Side-chain replacements in a nanobody against a Pontibacter STAS/SEC14 domain-containing protein

The starting design was a nanobody (VHH) modelled against a STAS/SEC14 domain-containing protein from Pontibacter. Its CDR3 lay across the target's strands, while CDR1 and CDR2 met a helix near the end of the chain. All structures and binding effects here were computed, and none is an experimental finding.

Target sequence: MFEFENSYLLLWVDTTIHLMYSDWLRPVTTEEYREGNNLLLEQLREKDIQNWIADSSRLGDISQEDEKWTLQEFVPALAASNLLKLARIGGEDTGSHAKFEQFVKRAEPIYIGNIQVRQFITYKEAADWVGEIPV

Starting nanobody: EVQLVESGGGLVQPGGSLTLSCAASGSTFSIFVMAWYRQAPGKKRELVAGITTSGSTEYMDSVKGRFTISRDNAKNSVYLQMNSLRAEDTAVYYCAALVMDGRPKYYWGQGTLVTVSS

Modelled complex:
């Protein structure tokens, strides 16, 4: 089991159940966004993580530059990992959910057929979905 | 806070069978995974079998086909049916619950000894 926490990111990995959990603890700078996401990618590359529950409810909006970086750098690296399911917790803000769904539509061609991505409001719903047996 | 109580450990002959039980109490709504771990003398604690709230299961390779984990969500209980037991299965078996309502946290039982010996 691996745990990491700093001022803006909590990260927890249990390879025995193939699960990563992450929580953005506040809005972040561009530098913090890149640093945190590179740490997440490091875990995905080095460990057999098949399910990821990502709480982004406190992250807020990221800049267009950071969205572009995410699409161009983060998503292709994610698609190359062992990940099967990503459950994003975005909180109750409907605008944040809509922005994420628009981003997923742009990113989906890169990971389609490999990774399922869904949004949830509650940890229980996310955990239940991640725990479903794939057919 | 979750409390876990194991039962069913004991002495059994090679090739025999044993059923372990574990009941969870307390704040059980947020339990994501219930699992059995084991620790043999001089070895690290290792996952034996886990089961999610939806019934998805995982087993360590050496127990596949011999052990079966099952769950009763209404009773917040998990069971480990152990068949075709071997000397190598001798260990203290721990019930564990992974709670997911923010930062993940494991809760552990006291352990129950399983001895497989002639």
């Amino acid at each position: 089991m691996f745990e990491f926490e700093n001022s803006y990111l909590l990260l927890w990995v249990d390879t025995t159940i193939h699960l990563m959990y992450s929580d953005w603890l506040r809005p972040v700078t561009t530098e913090e966004y890149r640093e945190g996401n590179n740490l997440l990618l490091e875990q995905l590359r080095e460990k057999d993580i098949q399910n990821w529950i990502a709480d982004s409810s406190r992250l807020g909006d990221i800049s267009q530059e950071d969205e572009k970086w995410t699409l161009q750098e983060f998503v292709p690296a994610l698609a190359a990992s062992n990940l099967l399911k990503l459950a994003r917790i975005g909180g109750e803000d409907t605008g944040s959910h809509a922005k994420f769904e628009q981003f997923v539509k742009r990113a989906e061609p890169i990971y389609i057929g490999n990774i399922q991505v869904r949004q949830f409001i509650t940890y229980k719903e996310a955990a239940d979905w991640v725990g479903e047996i794939p057919v | 806070e979750v409390q876990l109580v194991e039962s069913g450990g004991g002495l059994v002959q090679p090739g025999g069978s044993l059923t372990l039980s574990c009941a969870a109490s307390g704040s059980t709504f947020s339990i994501f995974v219930m699992a059995w771990y084991r620790q043999a003398p001089g070895k690290k604690r290792e996952l034996v079998a886990g089961i999610t709230t939806s019934g998805s299961t995982e087993y360590m390779d050496s127990v596949k086909g011999r052990f079966t984990i099952s769950r009763d969500n209404a009773k917040n209980s998990v069971y480990l049916q152990m068949n075709s037991l071997r000397a190598e299965d001798t260990a203290v078996y721990y019930c564990a619950a992974l709670v997911m309502d923010g930062r993940p946290k494991y809760y552990w039982g006291q352990g129950t000894l399983v001895t497989v010996s002639s």

Numbering runs sequentially along each chain, without an antibody scheme. In CDR3, Leu98, Pro104 and Tyr106 gathered around target Trp12, and Arg103 formed a salt bridge with target Glu5. In CDR1, Phe29 rested on target Lys124, and Phe32 on target Leu19 and Ala127. CDR2 hydrogen-bonded to target Asp128 and Gly131, and framework Leu47 met target Thr16. Each trial changed the nanobody that was the running best at the time.

Trial 1 evaluated aspartate 101 to glycine in CDR3, and this binder was predicted to bind about as strongly as the running best. The aspartate had no steady partner, and glycine only grazed target Tyr123. Elsewhere, new packing on target Ile17 and Ala127 may have offset the loss of two CDR2 hydrogen bonds and a contact with target Met1. The replacement was not kept.

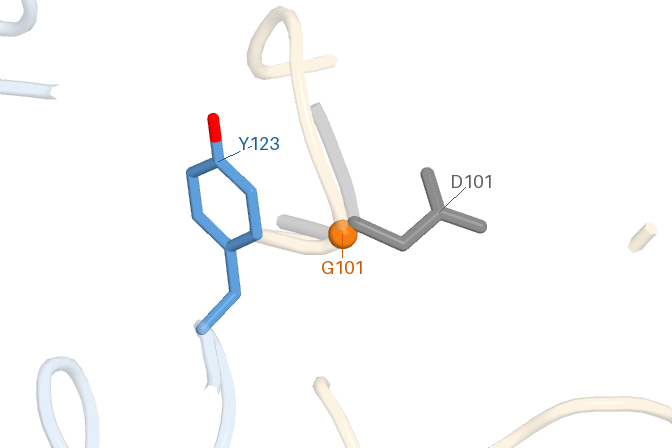
Aspartate 101 to glycine beside target Tyr123, with the old side chain gray, the new one orange and the target's residues blue. Here and below, any dashes link polar atoms that lie close in one sampled model; the text goes by what most predictions agree on, which may be fewer bonds.

In trial 2, threonine 52 to glutamine in CDR2 was predicted to roughly preserve affinity. Threonine had sat against target Gly131, whereas the longer glutamine only brushed it and neighboring Val130, and binder Ser56 lost its hydrogen bond. Those contacts apparently counted for little, and the starting design stayed.

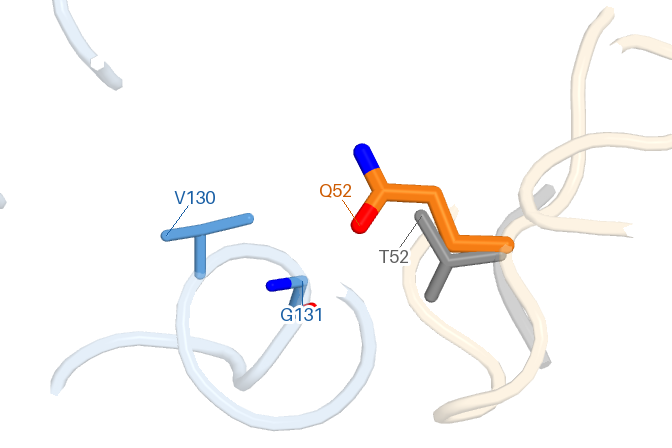
Threonine 52 to glutamine, with target Val130 and Gly131.

For modelled binding, trial 3's leucine 98 to phenylalanine in CDR3 was highly detrimental. Leucine had packed against Trp12 on a target strand, but the variant could not be placed reliably and was dropped. Both side chains are hydrophobic, so the larger, rigid ring was probably the wrong shape for the space.

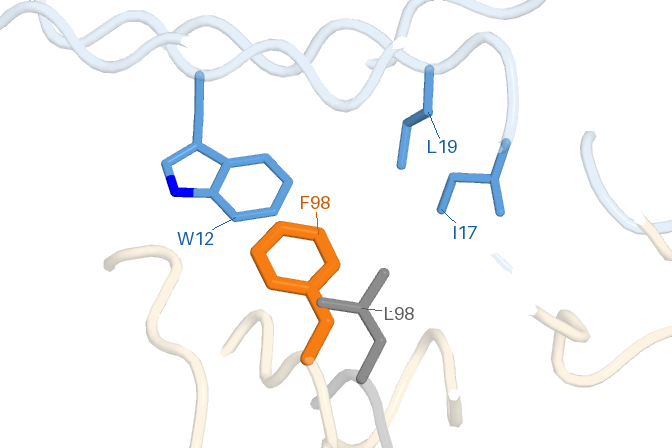
Leucine 98 to phenylalanine, with target Trp12, Ile17 and Leu19.

Trial 4 was phenylalanine 32 to alanine in CDR1, and its predicted effect was very unfavorable. The ring had spanned target Leu19 on a strand and Ala127 on the helix. A methyl group presumably could not cover that hydrophobic patch, and no dependable binding arrangement emerged. Phenylalanine stayed.

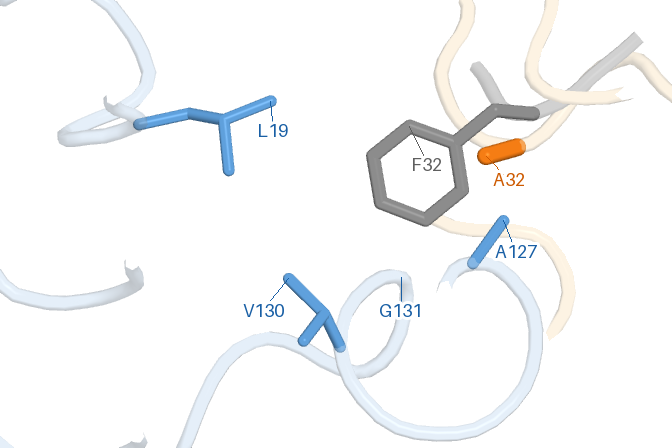
Phenylalanine 32 to alanine, with target Leu19, Ala127, Val130 and Gly131.

Trial 5 evaluated leucine 98 to lysine together with arginine 103 to lysine, both in CDR3. This binder was expected to bind far more weakly than the running best and was set aside, its position on the target uncertain. Lysine may have buried a charge where leucine met target Trp12, or poorly reproduced arginine's contacts with target Glu5 and Leu10. The trial could not separate the two.

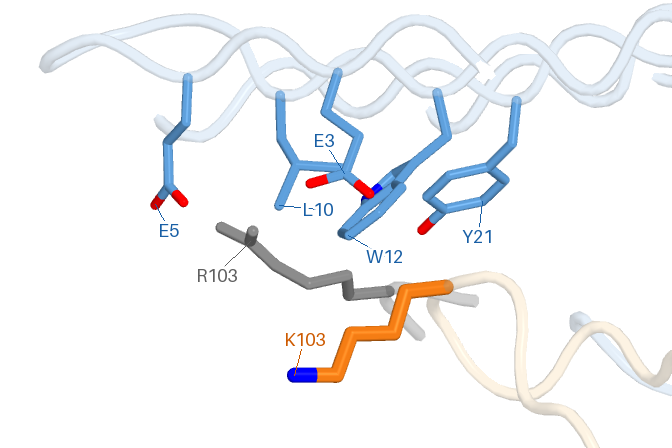
Arginine 103 to lysine, with target Glu3, Glu5, Leu10, Trp12 and Tyr21.

In trial 6, serine 54 to leucine in CDR2 plus tyrosine 106 to phenylalanine in CDR3 was predicted to reduce affinity sharply. Serine had hydrogen-bonded to the backbone of target Gly131, while tyrosine lay against target Met1 and Trp12 and hydrogen-bonded to target Asp14. Each replacement removed a hydroxyl, a plausible cost, but with both made together and no trustworthy complex to inspect, neither could be singled out. Both were discarded.

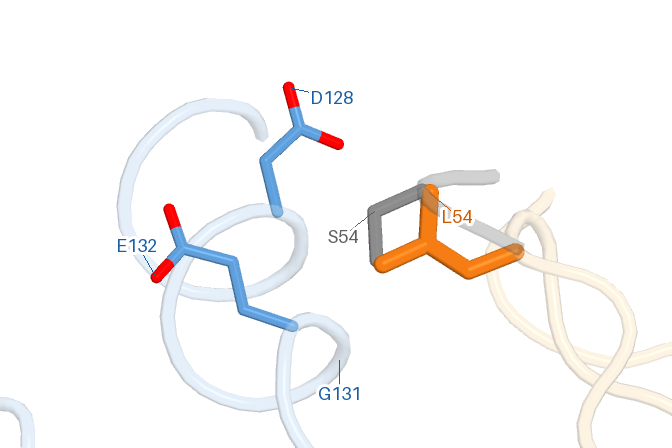
Serine 54 to leucine, with target Asp128, Gly131 and Glu132.

As far as predicted binding went, glycine 102 to methionine in CDR3, trial 7, was severely detrimental. Glycine had lightly touched target Tyr21 and Tyr123, and the variant found no convincing fit. There may have been no room for a side chain, or the loop may have needed backbone angles that favor glycine, which was retained.

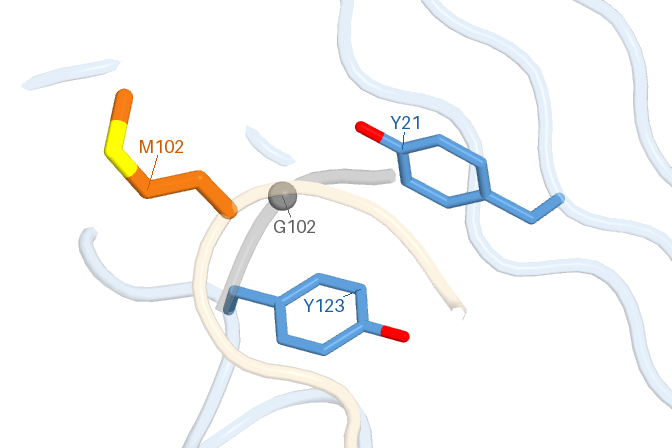
Glycine 102 to methionine, with target Tyr21 and Tyr123.

Trial 8 was serine 56 to arginine in CDR2, and its computed effect on binding was favorable. Serine's hydrogen bond to the backbone of target Gly131 gave way to packing against Ile133 in the target's tail. Binder Phe32 also gained contact with target Gly131, while binder Tyr106 lost target Met1. Arginine's longer reach probably helped, and this variant became the running best.

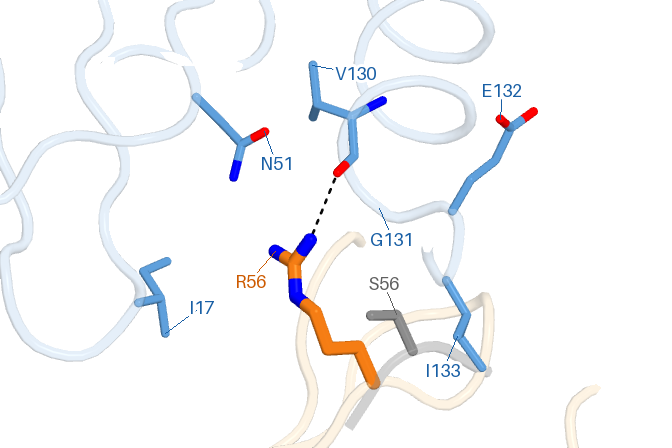
Serine 56 to arginine, with target residues including Val130, Gly131, Glu132 and Ile133.

Trial 9 evaluated glutamate 58 to isoleucine in CDR2 with arginine 103 to proline in CDR3, and this binder was predicted to bind more strongly than the running best. Position 58 only skimmed target Thr16 and His18 before and after. Proline gave up the salt bridges arginine was then making to target Glu3 and Glu5, but kept target Leu10 and added Tyr21. Its compact ring may have suited these strand residues and stiffened the loop. Binder Arg56, Met100 and Tyr106 also picked up target Glu132, Ile53 and Met1, respectively. Both replacements were carried forward, with the gain belonging to the pair.

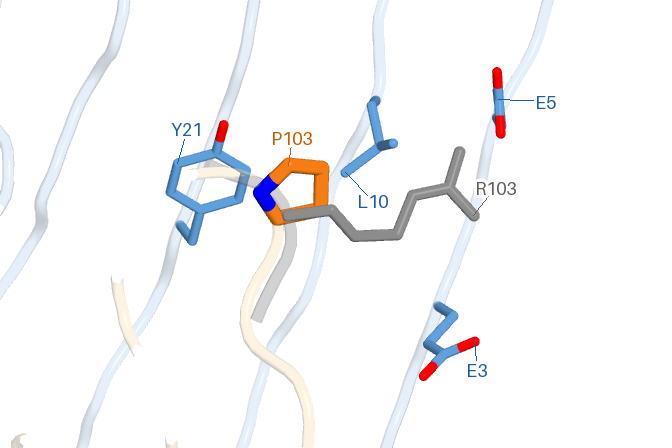
Arginine 103 to proline, with target Glu3, Glu5, Leu10 and Tyr21.

In trial 10, leucine 98 to arginine with aspartate 101 to valine, both in CDR3, was predicted to reduce affinity greatly. No reliable complex emerged, and neither was kept. Aspartate had only grazed target Tyr123 and had earlier been replaceable by glycine, so a bulky charge beside target Trp12 was the likelier cause, though valine could have contributed.

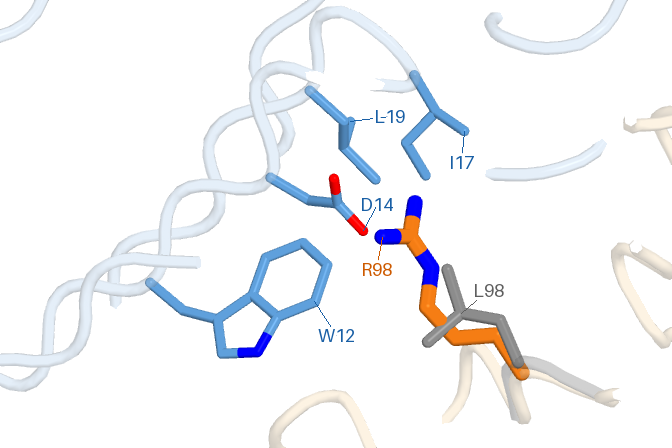
Leucine 98 to arginine, laid onto the earlier design's pose, with target Trp12, Asp14, Ile17 and Leu19.

For modelled binding, trial 11's proline 103 back to arginine was detrimental. The salt bridges to target Glu3 and Glu5 returned, but packing on target Tyr21 disappeared, as did binder Met100's contact with target Ile53. Because binder Ile58 remained, this isolated a benefit of proline, which stayed. Close packing seemed worth more here than charge pairs, perhaps because water competes for charged groups.

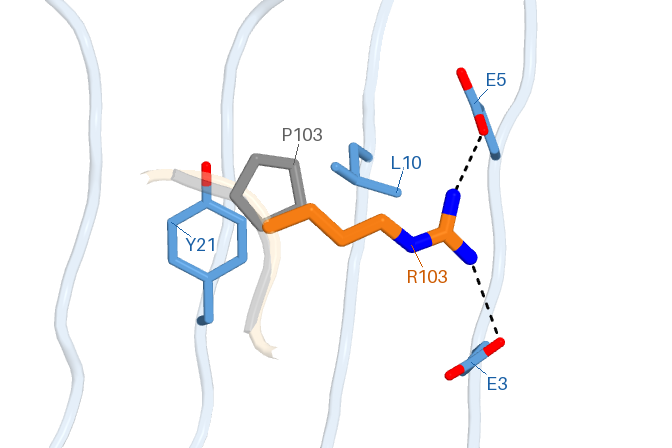
Proline 103 to arginine, with target Glu3, Glu5, Leu10 and Tyr21.

Trial 12 was glycine 102 to tryptophan in CDR3, and its predicted effect was strongly unfavorable. Although glycine sat near two aromatic residues, target Tyr21 and Tyr123, adding an indole left the nanobody without a credible placement. As with methionine, crowding or loop strain was the likely reason, and glycine remained.

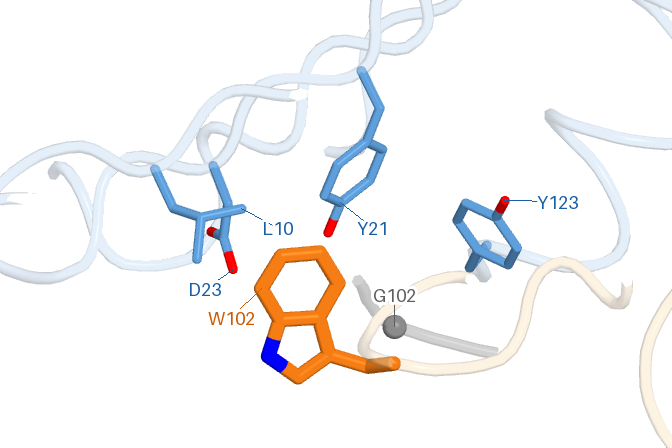
Glycine 102 to tryptophan, with target Leu10, Tyr21, Asp23 and Tyr123.

Trial 13 evaluated serine 54 to methionine in CDR2. This binder was expected to bind more strongly than the running best and took its place. By then serine had only faint contacts around the end of the target helix, whereas methionine settled against target Asp128, Gly131 and Glu132. Its flexible chain could presumably follow the surface left open by the target's glycine. Leucine had been tried here only alongside another replacement, so its own effect remained unknown.

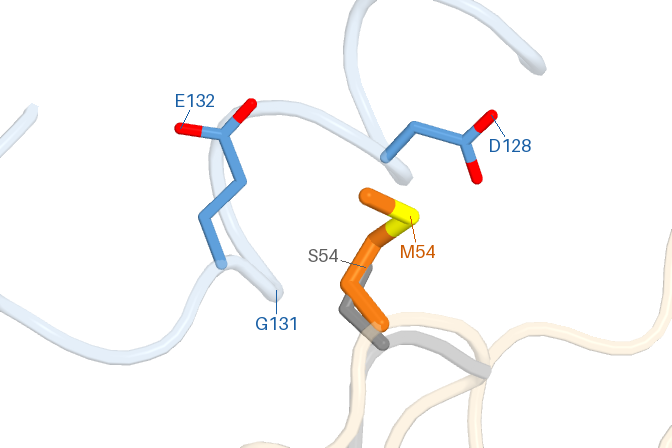
Serine 54 to methionine, with target Asp128, Gly131 and Glu132.

In trial 14, methionine 54 to glycine in CDR2 with methionine 100 to isoleucine in CDR3 was predicted to reduce affinity. Glycine surrendered the packing at the helix end, merely brushing target Gly131 and Ile133. The shorter, branched isoleucine held target Ile53 but lost Tyr123. Either loss could have explained the decline, which came despite binder Arg56 regaining target Ile133. Both methionines stayed.

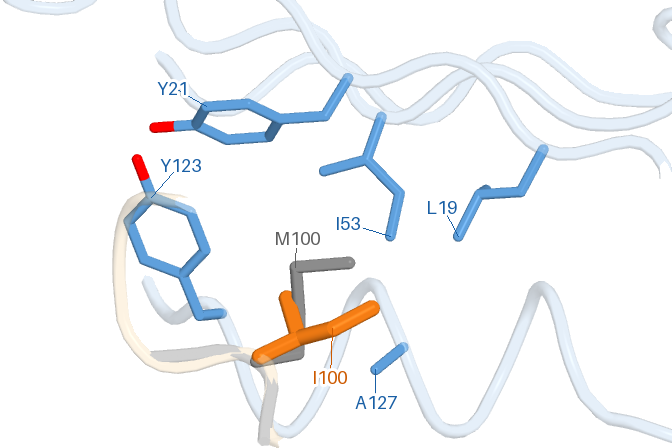
Methionine 100 to isoleucine, with target Leu19, Tyr21, Ile53, Tyr123 and Ala127.

As far as predicted binding went, proline 104 to glycine in CDR3, trial 15, was highly detrimental. Proline had pressed against target Trp12 and Tyr21, while glycine scarcely reached the tryptophan. Binder Met100 traded target Ile53 for Trp12, and binder Arg56 lost target Glu132. Removing the ring probably cost both packing surface and loop rigidity, and the replacement was dropped.

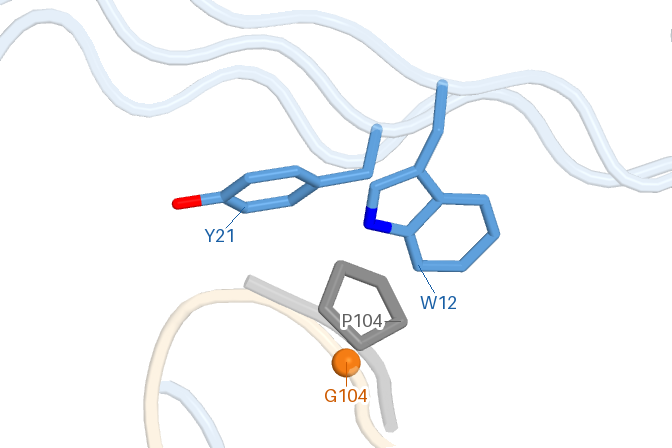
Proline 104 to glycine, with target Trp12 and Tyr21.

The overall best came from trial 13 and carried Met54, Arg56, Ile58 and Pro103. It was predicted to bind far better than the start, with a confidently modelled interface.

Final nanobody: EVQLVESGGGLVQPGGSLTLSCAASGSTFSIFVMAWYRQAPGKKRELVAGITTMGRTIYMDSVKGRFTISRDNAKNSVYLQMNSLRAEDTAVYYCAALVMDGPPKYYWGQGTLVTVSS

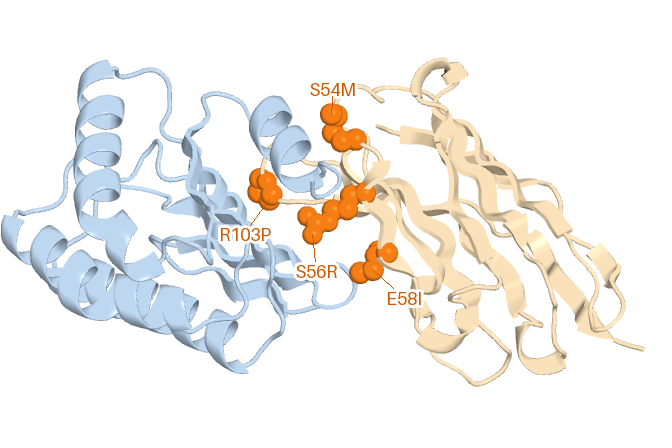
The final complex, with the target pale blue, the binder pale orange and the side chains that differ from the start as orange spheres.

Against this target, the predictions favored a closely fitted hydrophobic CDR3: leucine at 98 against target Trp12, glycine at 102, and prolines at 103 and 104 covering target Leu10, Trp12 and Tyr21. They also favored phenylalanine at binder position 32, bridging strand and helix, and long side chains at 54 and 56, methionine and arginine, reaching the helix end and tail. Binder Met100 and Tyr106 looked worth keeping, although they, like Ile58, were tested only in pairs. Binder positions 52 and 101 each tolerated one replacement without gain. The predictions argued against an aromatic ring or, probably, a charge at 98, bulk at 102, trimming 32 or 104, and trading proline's packing at 103 for salt bridges.